User: The target is a glutaredoxin from an unclassified Mesorhizobium, and the binder is a nanobody. Both chains are numbered sequentially from their first residue.

Target sequence: MRKIEIYGRQGCTPCANAKKFCAEHGFNFVYRDVIEDPQARAEMLARNPKATTVPQIFIGDTLVGGYAELSGRPLNELQQMIGE

Starting binder sequence: QVQLVESGGGLVQAGGSLRLSCAASGRTLSNSFVGWFRQAPGKEREFVAAIVYSSGSTYYADSVKGRFTISRDNAKNTVYLQMNSLKPEDTAVYYCAADKRTYYSSDPSKLFYYWGQGTQVTVSS

Predicted complex (target, then binder):
């Protein structure tokens, strides 16, 4: 079973929405603050060297994208990516 | 605010070295996360290396680890990228970027507010 990892920051509305989306659907997630934790920012950039905004959302090793990409996927596809 | 100016780019043969500089003006880089990015023709811009200016902690993309070294000179308010063992695939425009330290009034989703103009690095075989 893969977890959802959300790289985000305080004051970022789509970052807060991503956390809310996961909580509302019962998806387990880990949140990394990339302003307060420079190591988290470096990891995010290593995992997605093209990232210039937050949130950056991963399910396991797969980049989902931002909040729009996460919330726009059918729930059954997200559940399949998580693997239960 | 902060203005970033890159320099040190040029043409070099494979296996060679270059040192890029990113000089900051306006405000000091203390408490900043400063990074180097690059963009090859027809490709998206990608992360290369970063330094947390206050602590000196450094981070590297896997593609450059062991070959590139990021460093700083606090007295000159400057960040350097020493590039050794250069390969043709390192050919790109290299950009210096810095975060907005404590204030994010316009777009809090944006990671880097300040960008330099870029400097060309060309590695011939």
């Amino acid at each position: 079973m893969r977890k959802i990892e959300i790289y985000g920051r305080q004051g970022c509305t789509p970052c807060a929405n991503a956390k809310k989306f996961c909580a509302e659907h019962g998806f387990n997630f880990v949140y990394r603050d990339v302003i307060e934790d420079p190591q988290a920012r470096a990891e995010m950039l290593a995992r997605n060297p093209k990232a210039t905004t937050v949130p950056q959302i991963f399910i396991g090793d797969t980049l989902v994208g931002g909040y729009a990409e996460l919330s726009g996927r059918p729930l059954n596809e997200l559940q399949q990516m998580i693997g239960e | 605010q902060v203005q970033l100016v890159e320099s040190g780019g040029g043409l070099v043969q494979a296996g060679g070295s270059l040192r890029l500089s990113c000089a900051a003006s306006g405000r000091t880089l203390s408490n900043s996360f400063v990074g180097w990015f690059r963009q090859a023709p027809g490709k998206e811009r990608e992360f290369v290396a970063a330094i947390v200016y206050s602590s000196g902690s450094t981070y590297y993309a896997d593609s450059v680890k062991g070959r590139f070294t990021i460093s700083r000179d606090n007295a000159k308010n400057t960040v350097y990228l020493q590039m050794n063992s250069l390969k043709p695939e390192d050919t790109a425009v290299y950009y210096c970027a810095a975060d907005k330290r404590t204030y994010y009034s316009s777009d809090p989703s944006k990671l880097f507010y300040y960008w330099g103009q870029g400097t060309q690095v060309t590695v011939s075989s």

Nothing here has been measured in a lab: the structures and every effect on binding are a model's predictions. Could you kindly advise me whether N31D + S109L, one substitution in CDR1 and one in CDR3, weakens or strengthens the grip of this binder on the target?

Model: It is predicted to strengthen it, so both substitutions carry forward into the parent. In the starting design, S109 lies against the target's V54 and pairs with it backbone to backbone. L109 gives up that hydrogen bond but reaches R9 and C12 as well as V54. Position 31 has no lasting contact with the target before or after. A larger, greasier side chain probably suits this spot between the target's loops, but the two changes came together, so the gain can't be assigned to L109 alone.

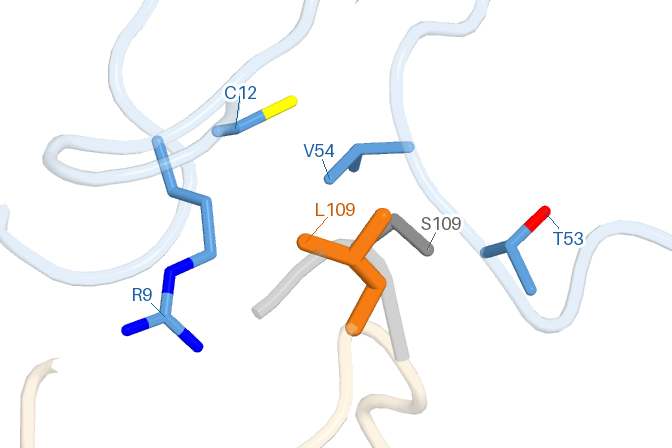
S109L beside target residues R9, C12, T53 and V54, with the old side chain in gray, the new one in orange and the target in blue. The close-ups each come from a single predicted structure, whose polar contacts are dashed; the discussion ignores those that don't recur across predictions.

User: Is the Y59R + L111F variant worse at binding than the parent? The first is in CDR2, the second in CDR3.

Model: Yes, it is predicted to be far worse, and the parent stays as it was. In the parent, Y59 rests against Q39, A42 and E43 on a target helix, while L111 sits against M44. With R59 and F111 in place, the model no longer settles on a reliable placement, so there are no new contacts to read. Arginine swaps an aromatic ring for a charged chain, which may cost contact with A42, and phenylalanine is bulkier than leucine. This pair can't show which change does the harm.

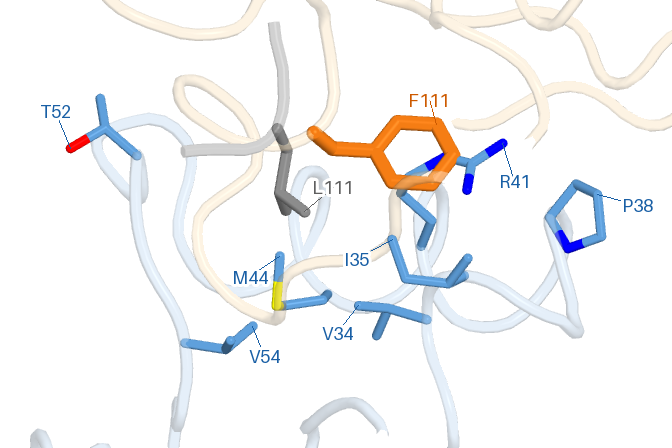
L111F laid onto the earlier design's pose, near target residues V34, I35, P38, R41, M44, T52 and V54.

User: Would you expect F33Y + D107W to loosen this binder's hold on the target? That is one position in CDR1 and one in CDR3.

Model: Yes, the model expects it to loosen badly, so neither substitution is kept. F33 lies against the target's R41 and L45, and D107 only grazes R9. The variant has no trustworthy pose. Y33 adds a polar hydroxyl to a ring that sits beside greasy L45, and W107 puts a very large side chain where a small acidic one had been. Either could plausibly be at fault, and the prediction doesn't separate them.

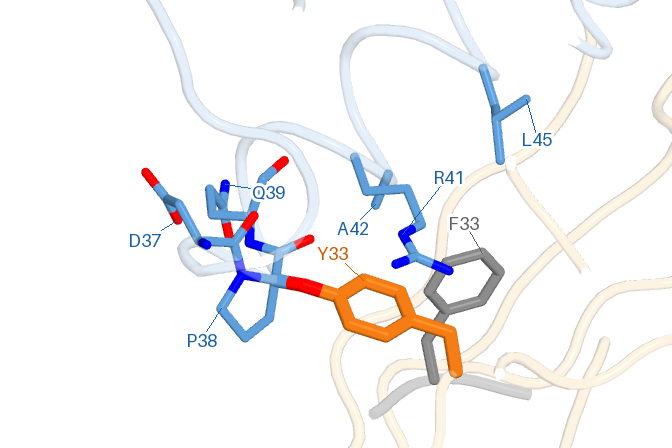
F33Y near target residues D37, P38, Q39, R41, A42 and L45.

User: What would you expect if F33D + D107E were applied to the binder and then tested against the target?

Model: Expect much weaker binding, according to the prediction; the parent is unchanged. The same two positions are involved: F33 against R41 and L45, and D107 at the edge of R9. D33 would bring a negative charge near R41, which might sound attractive, but it also removes the whole aromatic ring from L45. That loss of greasy surface is the likelier problem. E107 keeps the acidic character and adds only length, yet it can't be cleared, because the two were tried together and the model finds no dependable pose.

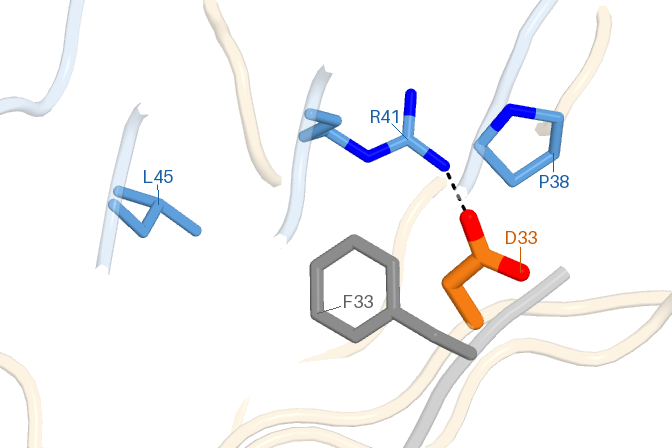
F33D near target residues P38, R41 and L45.

User: Could you kindly advise me whether Y59K, on its own in CDR2, weakens or strengthens the grip of this binder on the target?

Model: It is predicted to weaken it severely, and Y59 stays. This is a single substitution, so the effect belongs to position 59. The tyrosine covers Q39, A42 and E43. Lysine could in principle attract the acidic E43, but the model can't place the variant with confidence. The inference is that a flexible charged chain doesn't replace the broad contact of an aromatic ring here. That also fits the poor forecast for the pair containing Y59R.

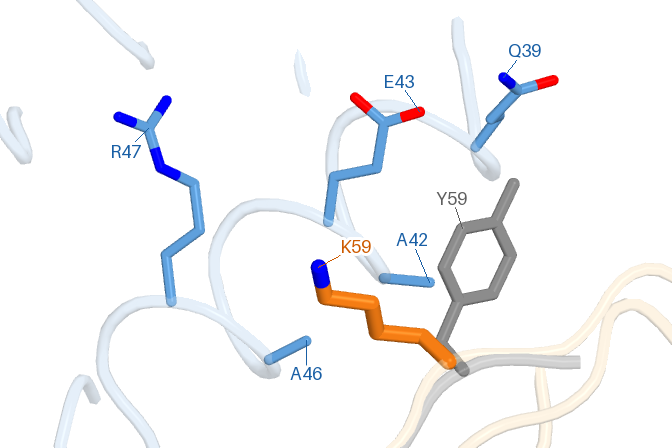
Y59K laid onto the earlier design's pose, near target residues Q39, A42, E43, A46 and R47.

User: Is the D99E + L109K variant worse at binding than the parent? Both positions are in CDR3.

Model: Yes, worse by prediction, so D99 and L109 remain. D99 forms a salt bridge with the target's R41, and L109 lies against R9, C12 and V54. E99 keeps the negative charge on a longer side chain. K109 replaces a greasy side chain with a positive one close to R9, which is also positive, so repulsion is a reasonable suspicion. No reliable interface is modelled for the variant, and the pair doesn't reveal how the blame divides.

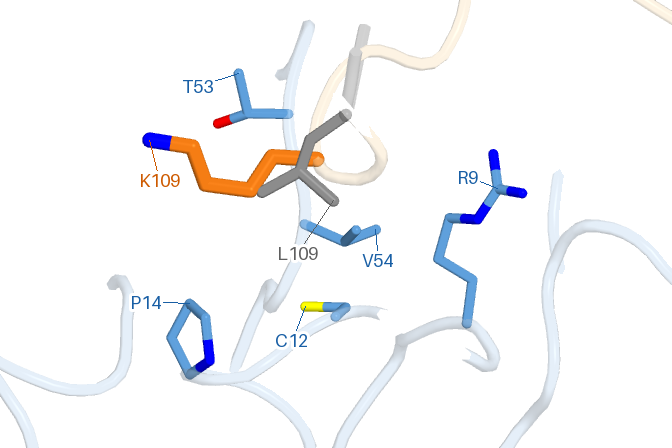
L109K near target residues R9, C12, P14, T53 and V54.

User: Would you expect A50Y + D99G to loosen this binder's hold on the target? Position 50 is in CDR2 and 99 in CDR3.

Model: Yes, a large loss is predicted, and the parent keeps A50 and D99. A50 is small and just brushes A42 on the target's helix; D99 holds its salt bridge with R41. Y50 would introduce a bulky ring where there is only a light contact, while G99 removes the charged side chain altogether. Crowding at 50 and the lost partner for R41 are both possible reasons. The variant's pose is too uncertain to choose between them.

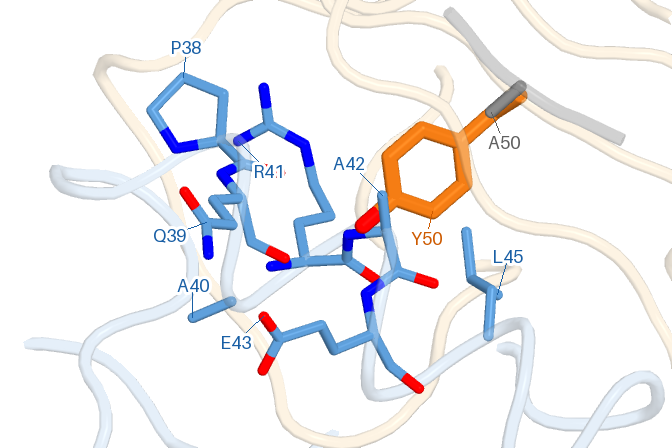
A50Y laid onto the earlier design's pose, near target residues P38, Q39, A40, R41, A42, E43 and L45.

User: What would you expect if D31E + F33I, both in CDR1, were applied to the binder and then tested against the target?

Model: Expect far weaker binding, as modelled; neither is carried forward. D31 makes no lasting contact with the target, and E31 keeps its charge. F33, by contrast, sits on R41 and L45. I33 is still greasy but has no aromatic ring and covers less surface, which may be why the interface isn't predicted with any confidence. Suspicion falls on position 33, though the paired change leaves that unproven.

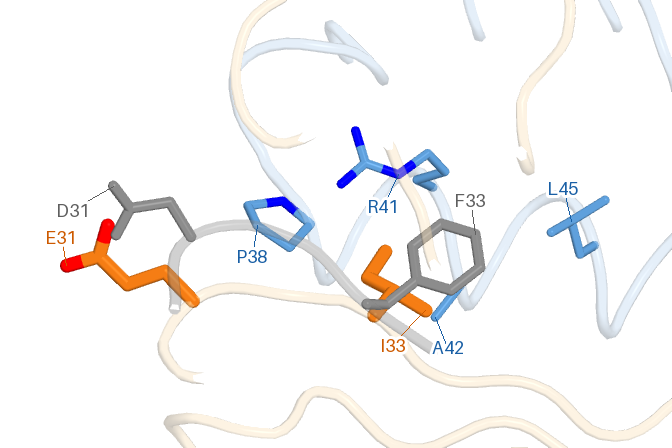
F33I and D31E near target residues P38, R41, A42 and L45.

User: Could you kindly advise me whether L109H, alone in CDR3, weakens or strengthens the grip of this binder on the target?

Model: It is predicted to weaken it, so L109 stays. Here the model does give a pose. H109 recovers the backbone-to-backbone hydrogen bond with V54 and touches T53 and V54, but it leaves R9 and C12. L111 regains its own backbone pairing with T52, while F47, Y59 and A61 lose contacts with A46, E43 and P49 respectively. Histidine is more polar than leucine, which probably makes it a poorer match for this spot, and the extra backbone bonds don't appear to make up the difference.

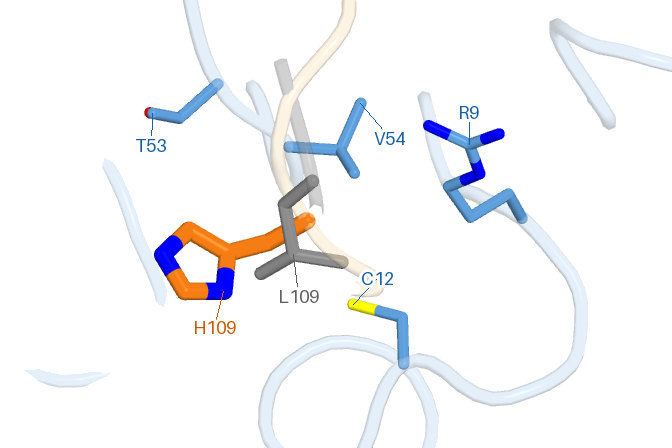
L109H near target residues R9, C12, T53 and V54.

User: Is the V52L variant, with one substitution in CDR2, worse at binding than the parent?

Model: Yes, it is predicted to be worse, and V52 is retained. The valine sits against the target's P38. Leucine is just as greasy but slightly larger, so the likely issue is size rather than polarity: there may be little spare room beside P38. The model offers no firm pose for L52, so that remains an inference.

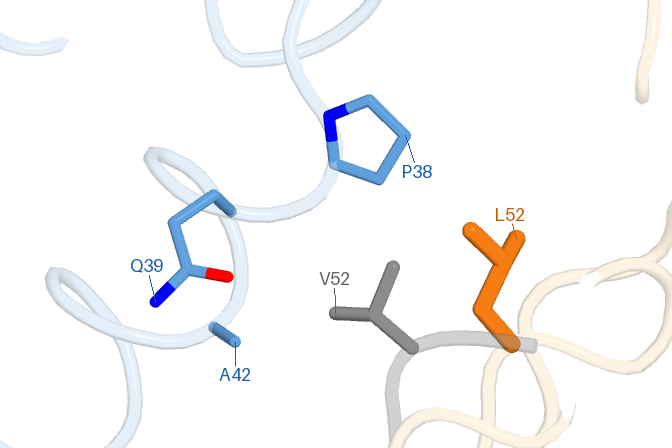
V52L near target residues P38, Q39 and A42.

User: Would you expect K110S, in CDR3, to loosen this binder's hold on the target?

Model: No, it is predicted to tighten it, and S110 joins the parent. K110 has no lasting contact with the target. At S110, the binder's backbone makes a hydrogen bond to R9. Elsewhere, F33 gains P38, F37 gains L45 and Y103 gains R9, while F47, Y59 and A61 give up A46, E43 and P49. Removing a positive charge close to the positive R9 may be what helps.

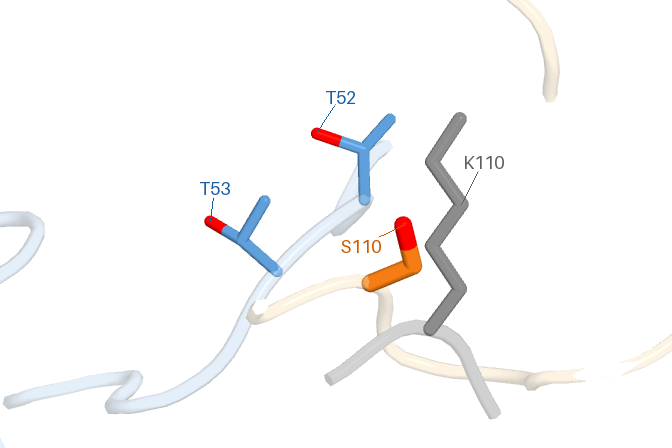
K110S near target residues T52 and T53.

User: What would you expect if L109A + S110E, neighbours in CDR3, were applied to the binder and then tested against the target?

Model: Expect weaker binding, by prediction; L109 and S110 stay. In this parent, L109 covers C12, P14 and T53 and pairs with V54 through the backbone. A109 keeps that pairing and touches V54, but is too short to hold the other contacts. E110 loses the backbone bond to R9 and only skims T52 and T53, though the backbone of D107 picks up R9 instead. Lost greasy surface at 109 is a fair guess at the cause, but E110 may contribute.

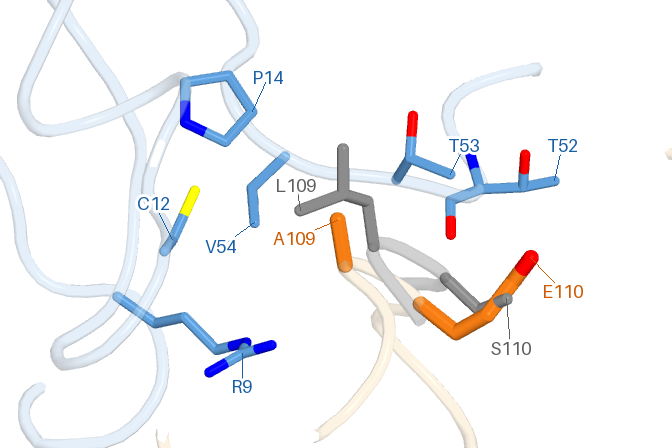
L109A and S110E near target residues R9, C12, P14, T52, T53 and V54.

User: Could you kindly advise me whether Y53F + F112L, one in CDR2 and one in CDR3, weakens or strengthens the grip of this binder on the target?

Model: It is predicted to strengthen it, and both substitutions enter the parent. Position 53 has no lasting contact with the target in either form. F112 lies on R41 and L45; L112 lies on R41 and I35 instead, and the whole binder shifts. S32 gains P38, F47 gains A46, and Y59 forms a hydrogen bond to Q39. In exchange, F33 loses P38 and R41, and Y103 loses R9. The smaller leucine may allow the shift, but the gain belongs to the pair as tested.

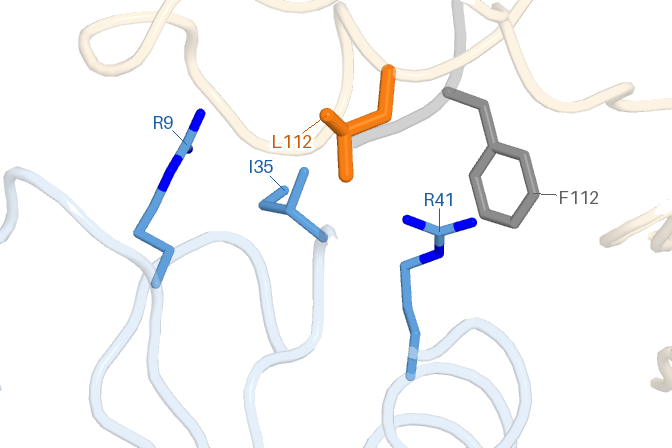
F112L near target residues R9, I35 and R41, with the old binder laid onto the new pose.

User: Is the D99P variant worse at binding than the parent? It would remove the acidic residue facing R41.

Model: No, it is predicted to be better, so P99 is carried forward. D99 has a salt bridge with R41; P99 gives up the charge but still rests against that arginine. F33 recovers P38 and R41 while leaving L45, and L109 trades T52 for C12. S32 also lets go of P38. The inference is that R41 can be covered without an opposite charge, though the contacts alone don't fully explain why proline comes out ahead.

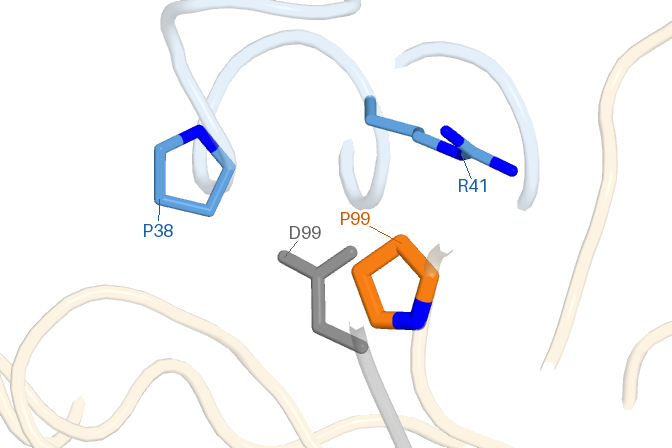
D99P near target residues P38 and R41.

User: Would you expect Y113I, near the end of CDR3, to loosen this binder's hold on the target?

Model: Yes, it is expected to loosen greatly, and Y113 stays. The tyrosine lies against the target's R41. An aromatic ring can interact favourably with a positive charge, and isoleucine, though greasy, has no ring to offer. That is a plausible reason for the drop, but the model gives no reliable pose for I113 to confirm it.

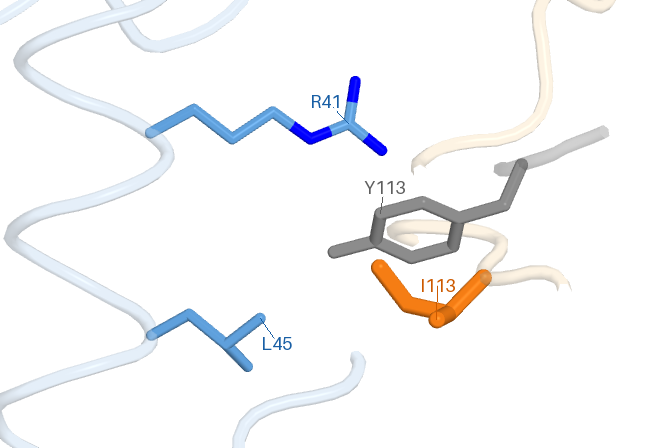
Y113I near target residues R41 and L45.

User: What would you expect if V52S, in CDR2, were applied to the binder and then tested against the target?

Model: Expect much weaker binding, according to the model; the parent keeps V52. In this pose the valine touches both P38 and Q39. Serine is smaller and polar, so it probably gives up greasy contact with P38. The predicted placement falls apart, leaving no replacement contacts to assess. Together with V52L, this suggests a position that tolerates neither more bulk nor more polarity.

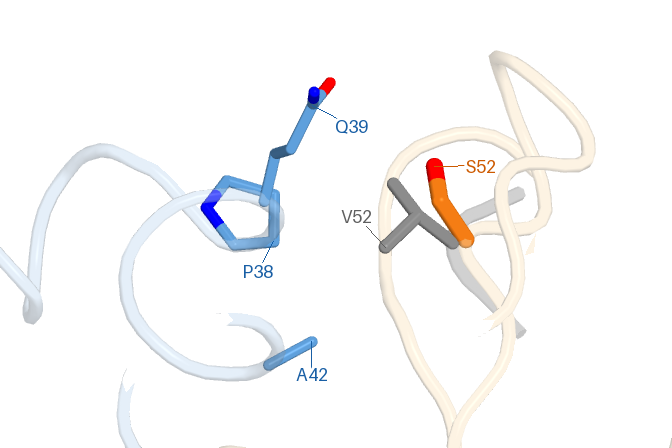
V52S laid onto the earlier design's pose, near target residues P38, Q39 and A42.

User: Could you kindly advise me whether S55L, also in CDR2, weakens or strengthens the grip of this binder on the target?

Model: It is predicted to weaken it a great deal, so S55 remains. The listed contacts don't explain why: S55 only just reaches the target's Q39, and so does L55. Leucine is larger and greasier, but gains no firm contact in return for that extra surface. Anything beyond that would be guesswork.

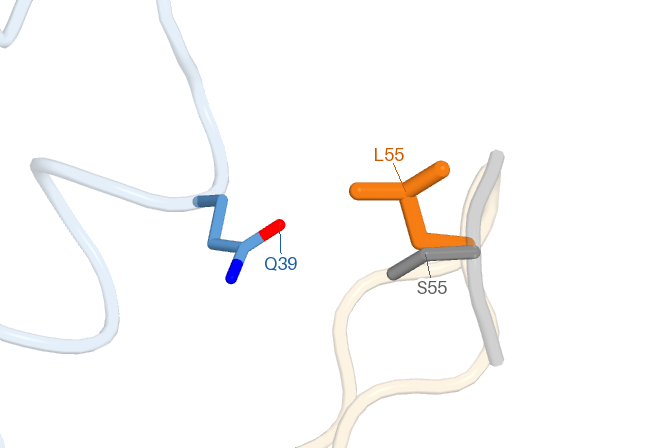
S55L near target residue Q39.

User: Is the V52P variant worse at binding than the parent?

Model: Yes, far worse by prediction, and V52 is kept again. Locally this looks odd, because P52 still meets P38 and Q39 and even adds A42. The losses appear in CDR3: L109 leaves C12, and L111 leaves T52 and T53, while the backbone of D107 gains a hydrogen bond to R9. Perhaps the contact at 52 comes at the expense of the CDR3 contacts, but that is only an inference.

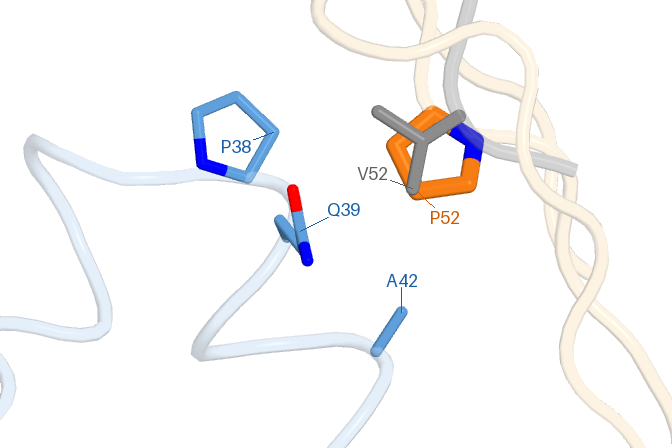
V52P near target residues P38, Q39 and A42.

User: Would you expect F33W, a single substitution in CDR1, to loosen this binder's hold on the target?

Model: No, the hold is predicted to be about the same, and the parent keeps F33. The phenylalanine covers P38, R41 and A42. W33 keeps all three, adds L45, and its side chain makes a hydrogen bond to the backbone of P38. Meanwhile L111 loses M44. Another large aromatic ring seems to fit here, with the added contacts perhaps offset by the one lost elsewhere.

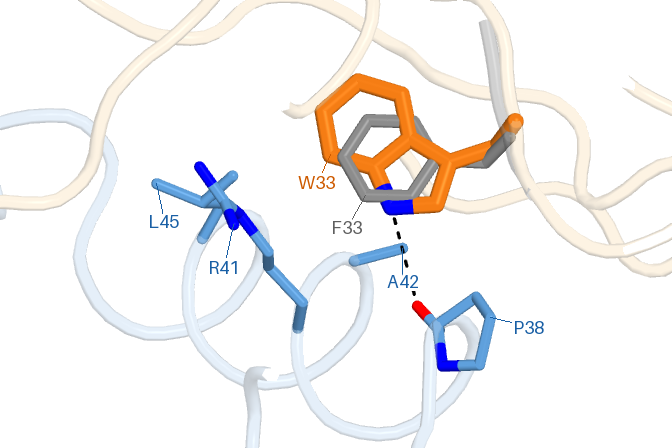
F33W near target residues P38, R41, A42 and L45.

User: Which design is the best overall, and how does it differ from the start?

Model: It is the parent from that last comparison, carrying N31D, Y53F, D99P, S109L, K110S and F112L. It is predicted to bind far better than the starting design, with a confidently modelled interface.

Final binder sequence: QVQLVESGGGLVQAGGSLRLSCAASGRTLSDSFVGWFRQAPGKEREFVAAIVFSSGSTYYADSVKGRFTISRDNAKNTVYLQMNSLKPEDTAVYYCAAPKRTYYSSDPLSLLYYWGQGTQVTVSS

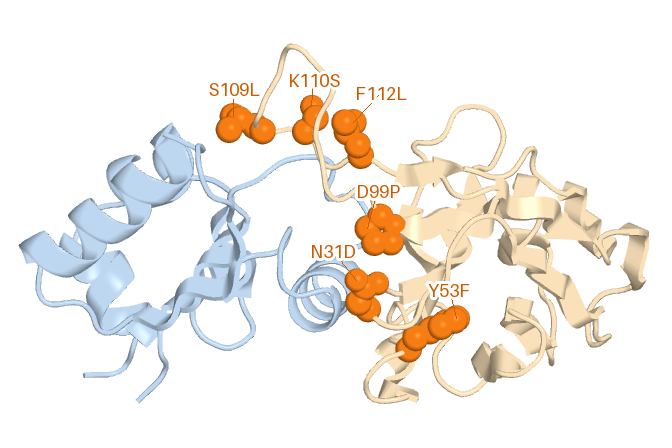
The whole final complex, with the target in pale blue, the binder in pale orange and the side chains that differ from the start shown as orange spheres.

User: So what does this target want from a binder?

Model: The predictions favor a mostly greasy and aromatic surface against the target's helix from P38 to A46, joined to a CDR3 that runs along its loops at R9, C12 and T52 to V54.

On the helix side, position 33 wants a large aromatic: F and W are predicted to be equivalent, while Y, D and I all did badly, though each had a partner change. Position 59 wants tyrosine, since lysine alone is heavily penalised. Position 52 wants valine specifically: L, S and P each fall short on their own. Y113 should keep its ring against R41.

In CDR3, leucine is favored at 109. Histidine alone is worse, and K and A also lose, though in pairs. The backbone matters too, with L109 pairing with V54 and L111 with T52. At 110, serine is preferred to lysine near R9. At 99, proline is preferred to aspartate, so a salt bridge to R41 isn't essential. L112 is promising, but was tested only alongside Y53F. In the framework, F47 pairs with P49 through its backbone and, with E46 and A61, covers that proline; none of these three was varied.

What to avoid, on these predictions, is lysine at 59 or 110, polar or resized side chains at 52, and leucine at 55. Bulk at 50 is also suspect, but it was tried only with a second change. A new local contact isn't enough by itself: V52P and L109H both gain some and are still predicted to bind less well.